Scientist: A phenylalanine sits just ahead of this target's double-glycine tail, offering a binder an aromatic surface. The target is a MoaD/ThiS family protein from Anaerotruncus colihominis.

Target: MGTDCNVTLRASCANQPDELHVYSRQVAKGILLLELLKRLALEEPFVQEFLFNPAEGRLYPYHLLIWKDRMLLPRELDQFIIMQPELELKIVPFVSGG

Starting nanobody: QVQLVESGGGLVQAGGSLRLSCTASGRTSSIILVAWFRQAPGKEREFLATVLWSNGFTYYMDSVKGRFTISRDKGKNTVYLQMDSLKPEDTAVYYCTAVVYDGTETDYWGQGTQVTVSS

This is the structural model for those sequences.
């Protein structure tokens, strides 16, 4: 009890950038962010279809993963160990200028 | 296999403007995106903005949205950061990075260019 982390993911996809999808999960402390994203894609058809490719282990094109004021690079997903009691992440789309 | 060189930094008065350049060389055909970061003394590196190489789509952090504009010129293998309405708190070393994918993801970083904004 108290060994879990609450993760909140706030996501918009490139196709519908003004639709906000919020996912919350309680996960064991020490899980990799990559593993959490793979699990979400398995459990949430919208994530699998539009946000995160579990077979390739990376976000679909036109999406960024933001933590605080940092952009997490694609290779950081299997290096980010979830230890925070509360973790907030954002997936945001790139925006067309025209 | 990608080298990045930043330029265009310098000293500018508050309210002024600078344009930074990031020129890529080497195997640039597999670049996915280029991003700008900055690091002020005693602070962690901060993400500012990024541009997709293929189509020029962008994303800006709120701290710079409206003041900074990122763009790219594929013919020159160059990404620009136009910085307007500069403030003393924009003083930092500015870095560009390129994310490359050709079956494996690799990120490359420039050595940085100093921007100093005086009051």
């Amino acid at each position: 009890m108290g060994t879990d982390c609450n993760v909140t993911l706030r996501a918009s996809c490139a196709n519908q950038p003004d639709e906000l999808h919020v996912y919350s999960r309680q996960v064991a402390k020490g899980i990799l962010l990559l593993e959490l994203l793979k699990r979400l894609a398995l459990e949430e058809p919208f994530v699998q279809e539009f946000l995160f490719n579990p077979a390739e282990g990376r976000l679909y094109p036109y999406h960024l993963l933001i933590w605080k004021d940092r952009m997490l690079l694609p290779r950081e997903l299997d290096q980010f160990i979830i230890m925070q009691p509360e973790l907030e992440l954002k997936i945001v789309p790139f925006v067309s200028g025209g | 296999q990608v080298q990045l060189v930043e330029s265009g930094g310098g000293l500018v008065q508050a309210g002024g403007s600078l344009r930074l350049s990031c020129t890529a060389s080497g195997r640039t055909s597999s670049i996915i995106l280029v991003a700008w970061f900055r690091q002020a003394p005693g602070k962690e590196r901060e993400f500012l903005a990024t541009v997709l190489w293929s189509n020029g789509f962008t994303y800006y952090m709120d701290s710079v949205k409206g003041r900074f504009t990122i763009s790219r010129d594929k013919g020159k293998n160059t990404v620009y950061l136009q910085m307007d309405s500069l403030k003393p708190e924009d003083t930092a070393v500015y870095y560009c990075t390129a994310v490359v994918y050709d079956g494996t993801e690799t990120d490359y970083w420039g050595q940085g260019t100093q921007v100093t904004v005086s009051s």

How do they meet?

Colleague: The structures are computed, and every effect on binding is a judgment from a modelled interface, not a measurement. Numbering each chain sequentially, rather than by an antibody scheme, that phenylalanine is target F94. The binder's CDR2 covers it and the neighbouring tail, the framework lies against target I66 and the D69 loop, and CDR3 reaches target P74 and R75 in a helix.

Scientist: The first design has L52R and T58W in CDR2. How does it bind compared with the start?

Colleague: More tightly, in the prediction, so it becomes the running best. R52 lies against target Y62 and F94, as leucine does. W58 keeps the backbone hydrogen bond to target V95 and adds packing against it. The larger surface may help, but the two mutations share the credit.

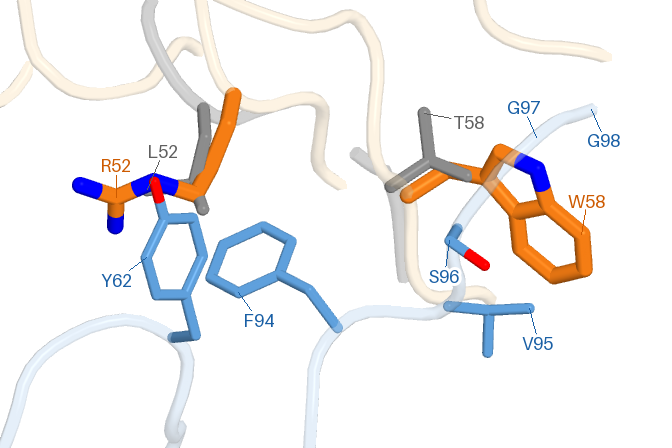
T58W and L52R near target Y62, F94 and V95, with old side chains gray, new ones orange and target residues blue. Here and below, any dashes link polar atoms that lie close in one sampled model; the text follows the consensus of the predictions, so the two can differ.

Scientist: Suppose I claim that N55S with W58L, both in CDR2, beats the running best. Do you agree?

Colleague: No, it is predicted to bind far worse. Position 55 only grazes target Y62 either way. L58 keeps the backbone bond, but its packing moves from target V95 to G97. Losing the broad ring may matter, though serine could contribute.

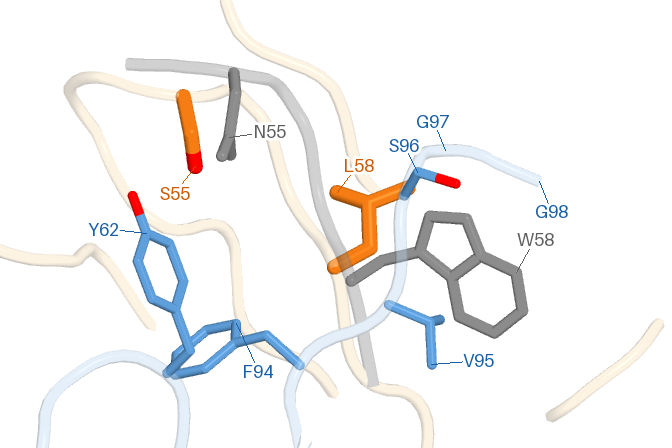
W58L and N55S near target Y62, V95 and G97.

Scientist: Which binds more tightly, the running best or D107E in CDR3?

Colleague: The running best, as modelled. Both acids form a salt bridge with target R75 and touch target L73, but glutamate loses the packing against R75, and binder L33 slips off target F94. The extra methylene probably spoils a close fit.

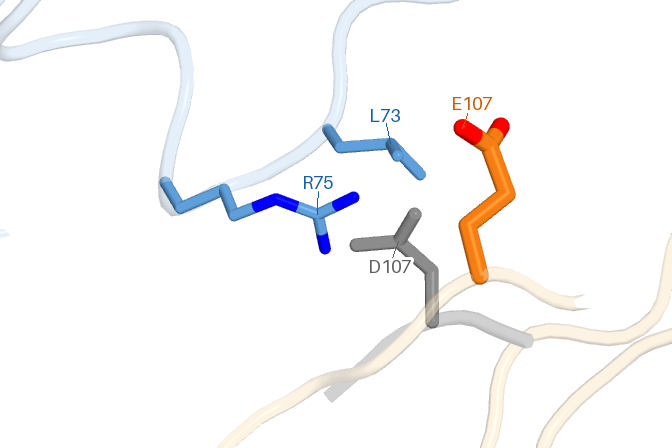
D107E beside target L73 and R75.

Scientist: Would N55D with Y59W, in CDR2, outcompete the running best?

Colleague: It is expected to lose badly. N55 only skims target Y62, while Y59 rests on target strand residues L64 and V92. The variant cannot be placed reliably, so neither the new charge nor the bigger ring can be singled out.

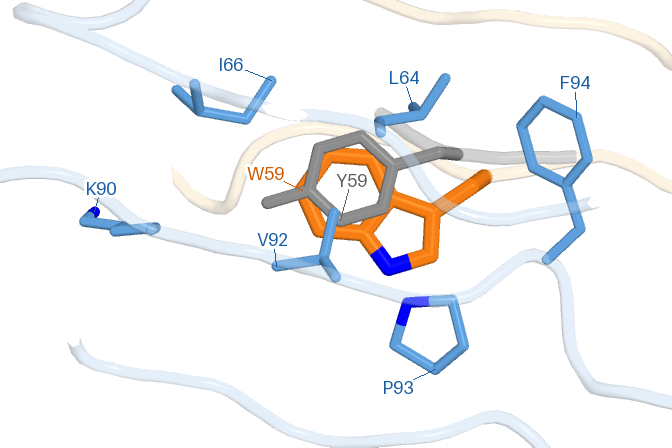
Y59W near target L64, V92 and F94.

Scientist: Is E105W, in CDR3, affinity-enhancing, reducing or neutral?

Colleague: Enhancing, by the computation, and it joins the running best. Glutamate forms a salt bridge with target R58 and touches target P74. Tryptophan gives up the bridge and packs against both. A broad ring suits arginine and proline surfaces, and here that seems worth more than the charge pair.

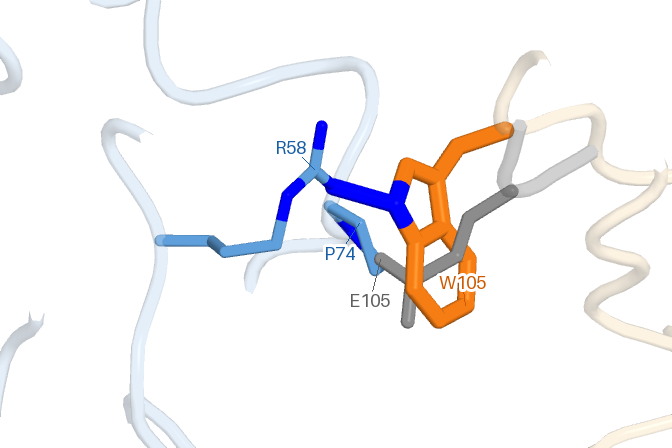
E105W beside target R58 and P74.

Scientist: How does Y59G with D107W compare with the running best?

Colleague: Its predicted binding is far weaker, with no dependable placement on the target. Glycine removes the ring lying on target L64 and V92, and tryptophan removes the acid paired with target R75. Either loss could be responsible.

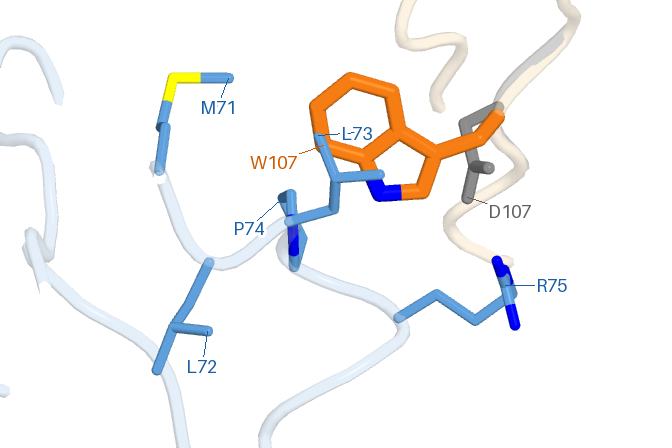
D107W laid onto the earlier design's pose, near target L73, P74 and R75.

Scientist: Would you agree that R52K makes a better binder?

Colleague: No, it is modelled as worse. Lysine keeps the charge and still touches target Y62 and F94, so the contacts don't explain the drop. Arginine's flat guanidinium group may simply sit better against aromatic rings.

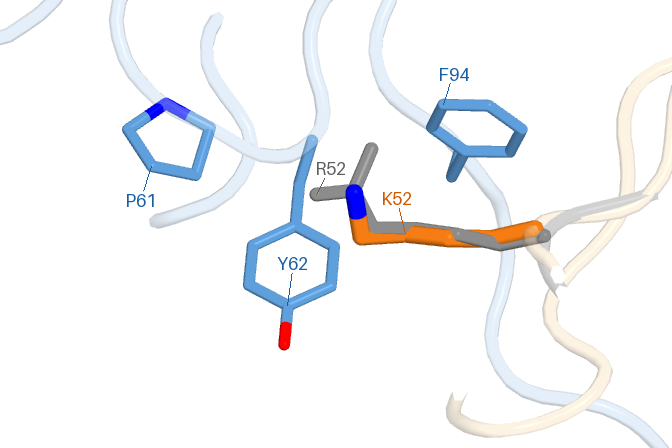
R52K beside target Y62 and F94.

Scientist: Between Y59F and the running best, which binds more tightly?

Colleague: Neither; they look equivalent in the prediction, and we keep tyrosine. Both rings rest on target L64 and V92, suggesting that the hydroxyl adds little.

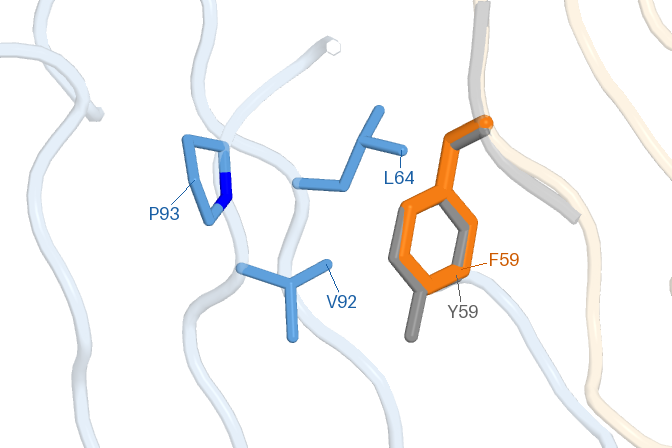
Y59F beside target L64 and V92.

Scientist: Would L33F, in CDR1, together with Y59V outcompete the running best?

Colleague: Plausibly not; they are predicted to be evenly matched, so neither mutation is kept. L33 only brushes target L64, M71 and F94, whereas F33 packs against all three and target P74. V59 holds target L64 but trades V92 for F94, and binder W105 leaves target R58. Gains and losses may cancel.

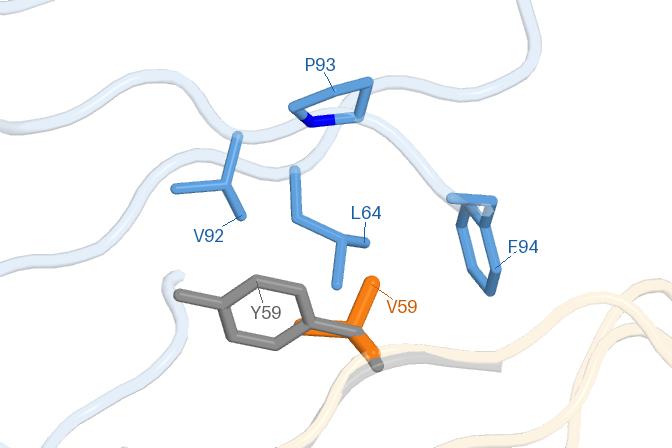
Y59V near target L64, V92 and F94.

Scientist: How would you categorise F57W, in CDR2?

Colleague: As neutral for predicted affinity, so phenylalanine stays. Either ring lies across target Y62, F94, V95 and S96. The larger one fits but finds no new partner.

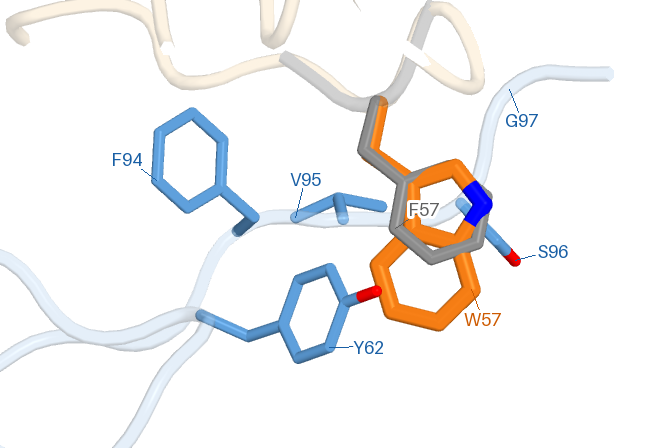
F57W near target Y62, F94, V95 and S96.

Scientist: Describe how G56N, also in CDR2, binds relative to the running best.

Colleague: It is computed to bind more tightly and is carried forward. Glycine has no lasting contact with the target. Asparagine makes two hydrogen bonds to the backbone of target G97, one through its own backbone and one through its side chain, and binder W58 now packs against G97 too. This probably secures the tail, whose glycines offer only backbone to hold.

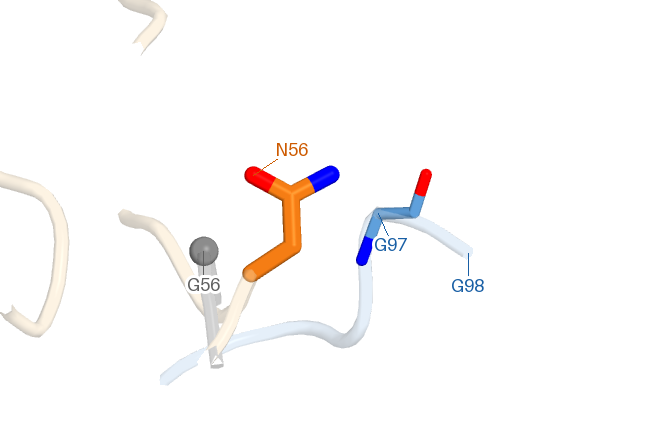
G56N beside target G97 and G98.

Scientist: My next claim is that L33A with D107P improves on the running best. Agree?

Colleague: I disagree; the prediction is far worse, and gives no trustworthy arrangement of the complex. Alanine shortens a side chain that touches target F94. Proline removes the salt bridge to target R75 and constrains the backbone. Their effects can't be separated.

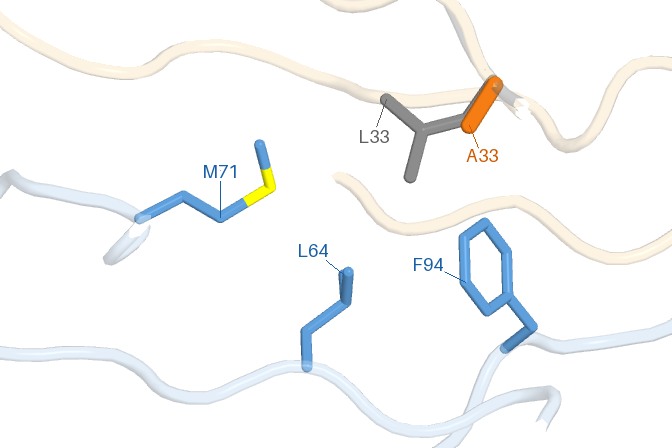
L33A laid onto the earlier design's pose, near target L64, M71 and F94.

Scientist: Which binds more tightly, D107L alone or the running best?

Colleague: The running best, by a wide predicted margin. Aspartate packs against target L73 and R75 and pairs with the arginine's charge. Leucine is roughly the same shape but uncharged, and the binder no longer settles convincingly. That points to the salt bridge as an anchor.

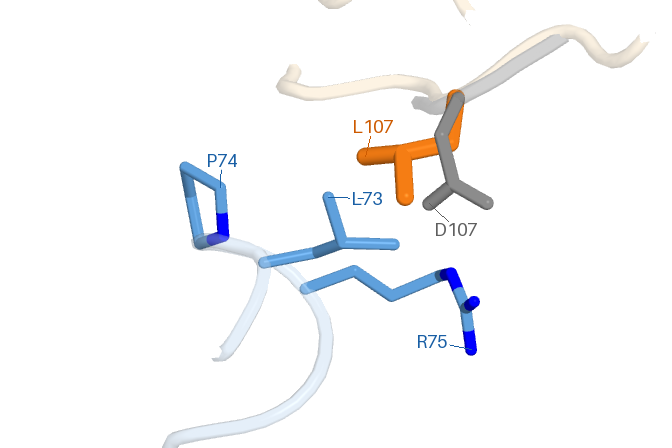
D107L laid onto the earlier design's pose, near target L73 and R75.

Scientist: Would Y59V on its own outcompete the running best?

Colleague: No, it is expected to lose. Valine touches target L64 and V92 and adds F94, but the side-chain bond from binder N56 to target G97 disappears. A smaller residue may shift CDR2. The earlier tie could reflect compensation by F33, although that design also lacks N56.

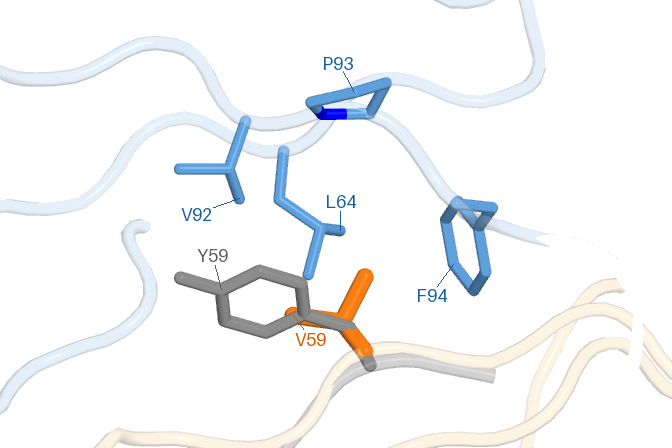
Y59V beside target L64, V92 and F94.

Scientist: Where do F57D and W105Q together fall: enhancing, reducing or neutral?

Colleague: They strongly reduce predicted affinity. D57 gains a hydrogen bond to the backbone of target G97 but leaves target Y62. Binder N56 loses both bonds to G97, and binder N55 loses one to Y62. Q105 keeps target P74 but not R58. Removing either aromatic ring could be costly.

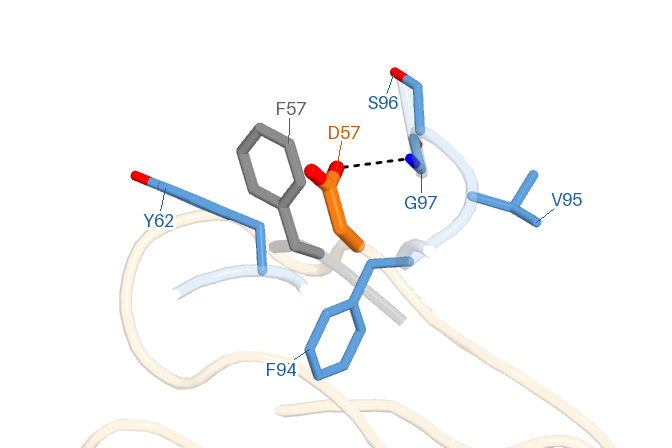
F57D near target Y62, F94, V95, S96 and G97.

Scientist: How does Y59N bind next to the running best?

Colleague: Far more weakly, as modelled. Asparagine keeps target L64 and hydrogen-bonds to the backbone of target P93, but abandons target V92. Binder M61 comes off target I66, and N56 loses its side-chain bond to the tail. A small polar group seems a poor cover for this hydrophobic patch.

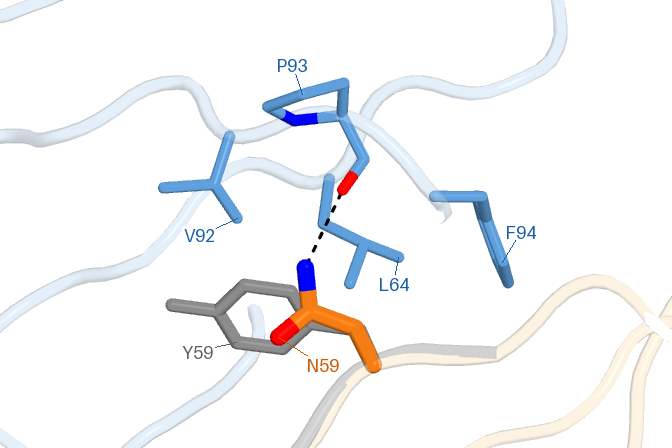
Y59N near target L64, V92 and P93.

Scientist: Say I call Y59R the better binder. Do you agree?

Colleague: No, it is predicted to bind worse. Arginine reaches target L64 and V92 just as tyrosine does, so the contacts leave this unexplained. A flexible, charged chain probably suits them less than an aromatic ring.

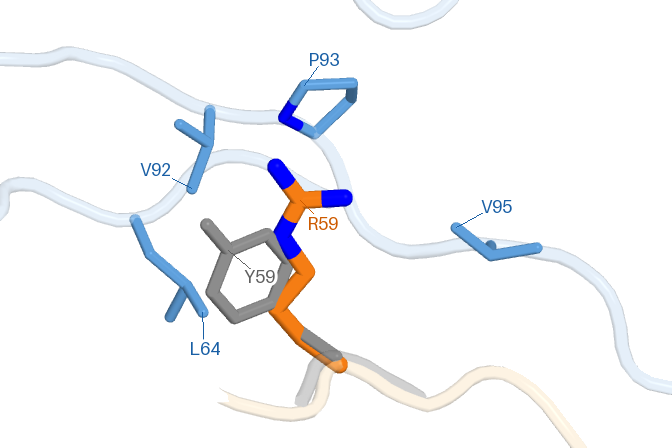
Y59R beside target L64 and V92.

Scientist: Compare L33N plus R52G with the running best. Which is tighter?

Colleague: The running best, and the computed gap is large. N33 still touches target F94, but G52 hardly reaches target Y62 or F94, and N56 again loses its side-chain bond. Stripping away the arginine is a likely cause, though the polar residue at 33 may share the blame.

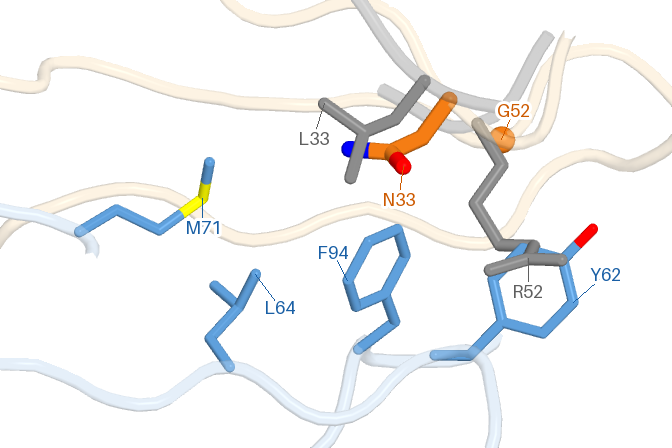
R52G and L33N near target Y62, L64, M71 and F94.

Scientist: Would V99H, in CDR3, outcompete the running best?

Colleague: It is expected to lose by a long way. Valine sits against target P74, whereas histidine contacts target L73 instead. The larger, more polar ring apparently cannot reproduce that compact fit.

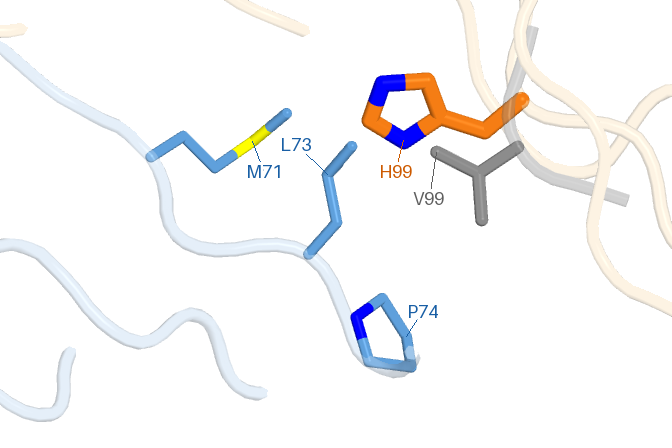
V99H near target L73 and P74.

Scientist: Which design is best overall?

Colleague: The one carrying L52R, G56N, T58W and E105W. It is predicted to bind far better than the start, with a confidently modelled interface.

Final sequence: QVQLVESGGGLVQAGGSLRLSCTASGRTSSIILVAWFRQAPGKEREFLATVRWSNNFWYYMDSVKGRFTISRDKGKNTVYLQMDSLKPEDTAVYYCTAVVYDGTWTDYWGQGTQVTVSS

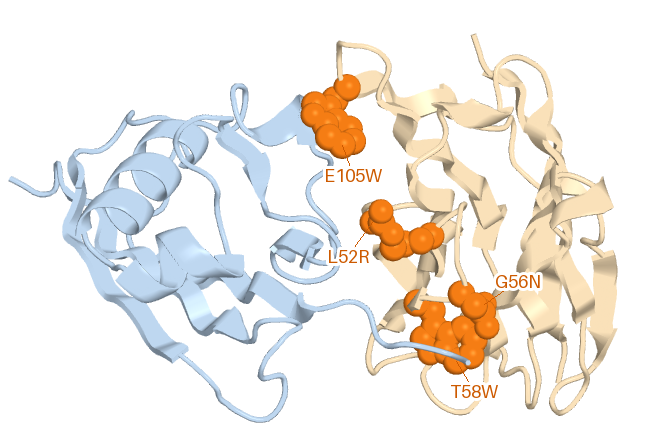
The final complex, with the target pale blue, the binder pale orange and side chains that differ from the start as orange spheres.

Scientist: So what does this target want from a binder?

Colleague: The predictions favor a CDR2 that covers target Y62 and F94 and holds the tail. That means arginine at binder position 52, asparagine at 56 to bond with target G97, and phenylalanine or tryptophan at 57. Tryptophan at 58 is favored too, though never tested alone. Position 59 prefers tyrosine or phenylalanine over target L64 and V92.

In CDR3, they favor compact valine at 99 against target P74, tryptophan at 105 across target R58 and P74, and aspartate at 107 paired with target R75. Binder F47, T50 and M61 supply further packing, but are never varied.

They argue against removing or lengthening the acid at 107, putting lysine at 52 or histidine at 99, and using small or charged residues at 59. An extra contact is not enough if it comes at the expense of the aromatic packing or the hydrogen bonds to the tail.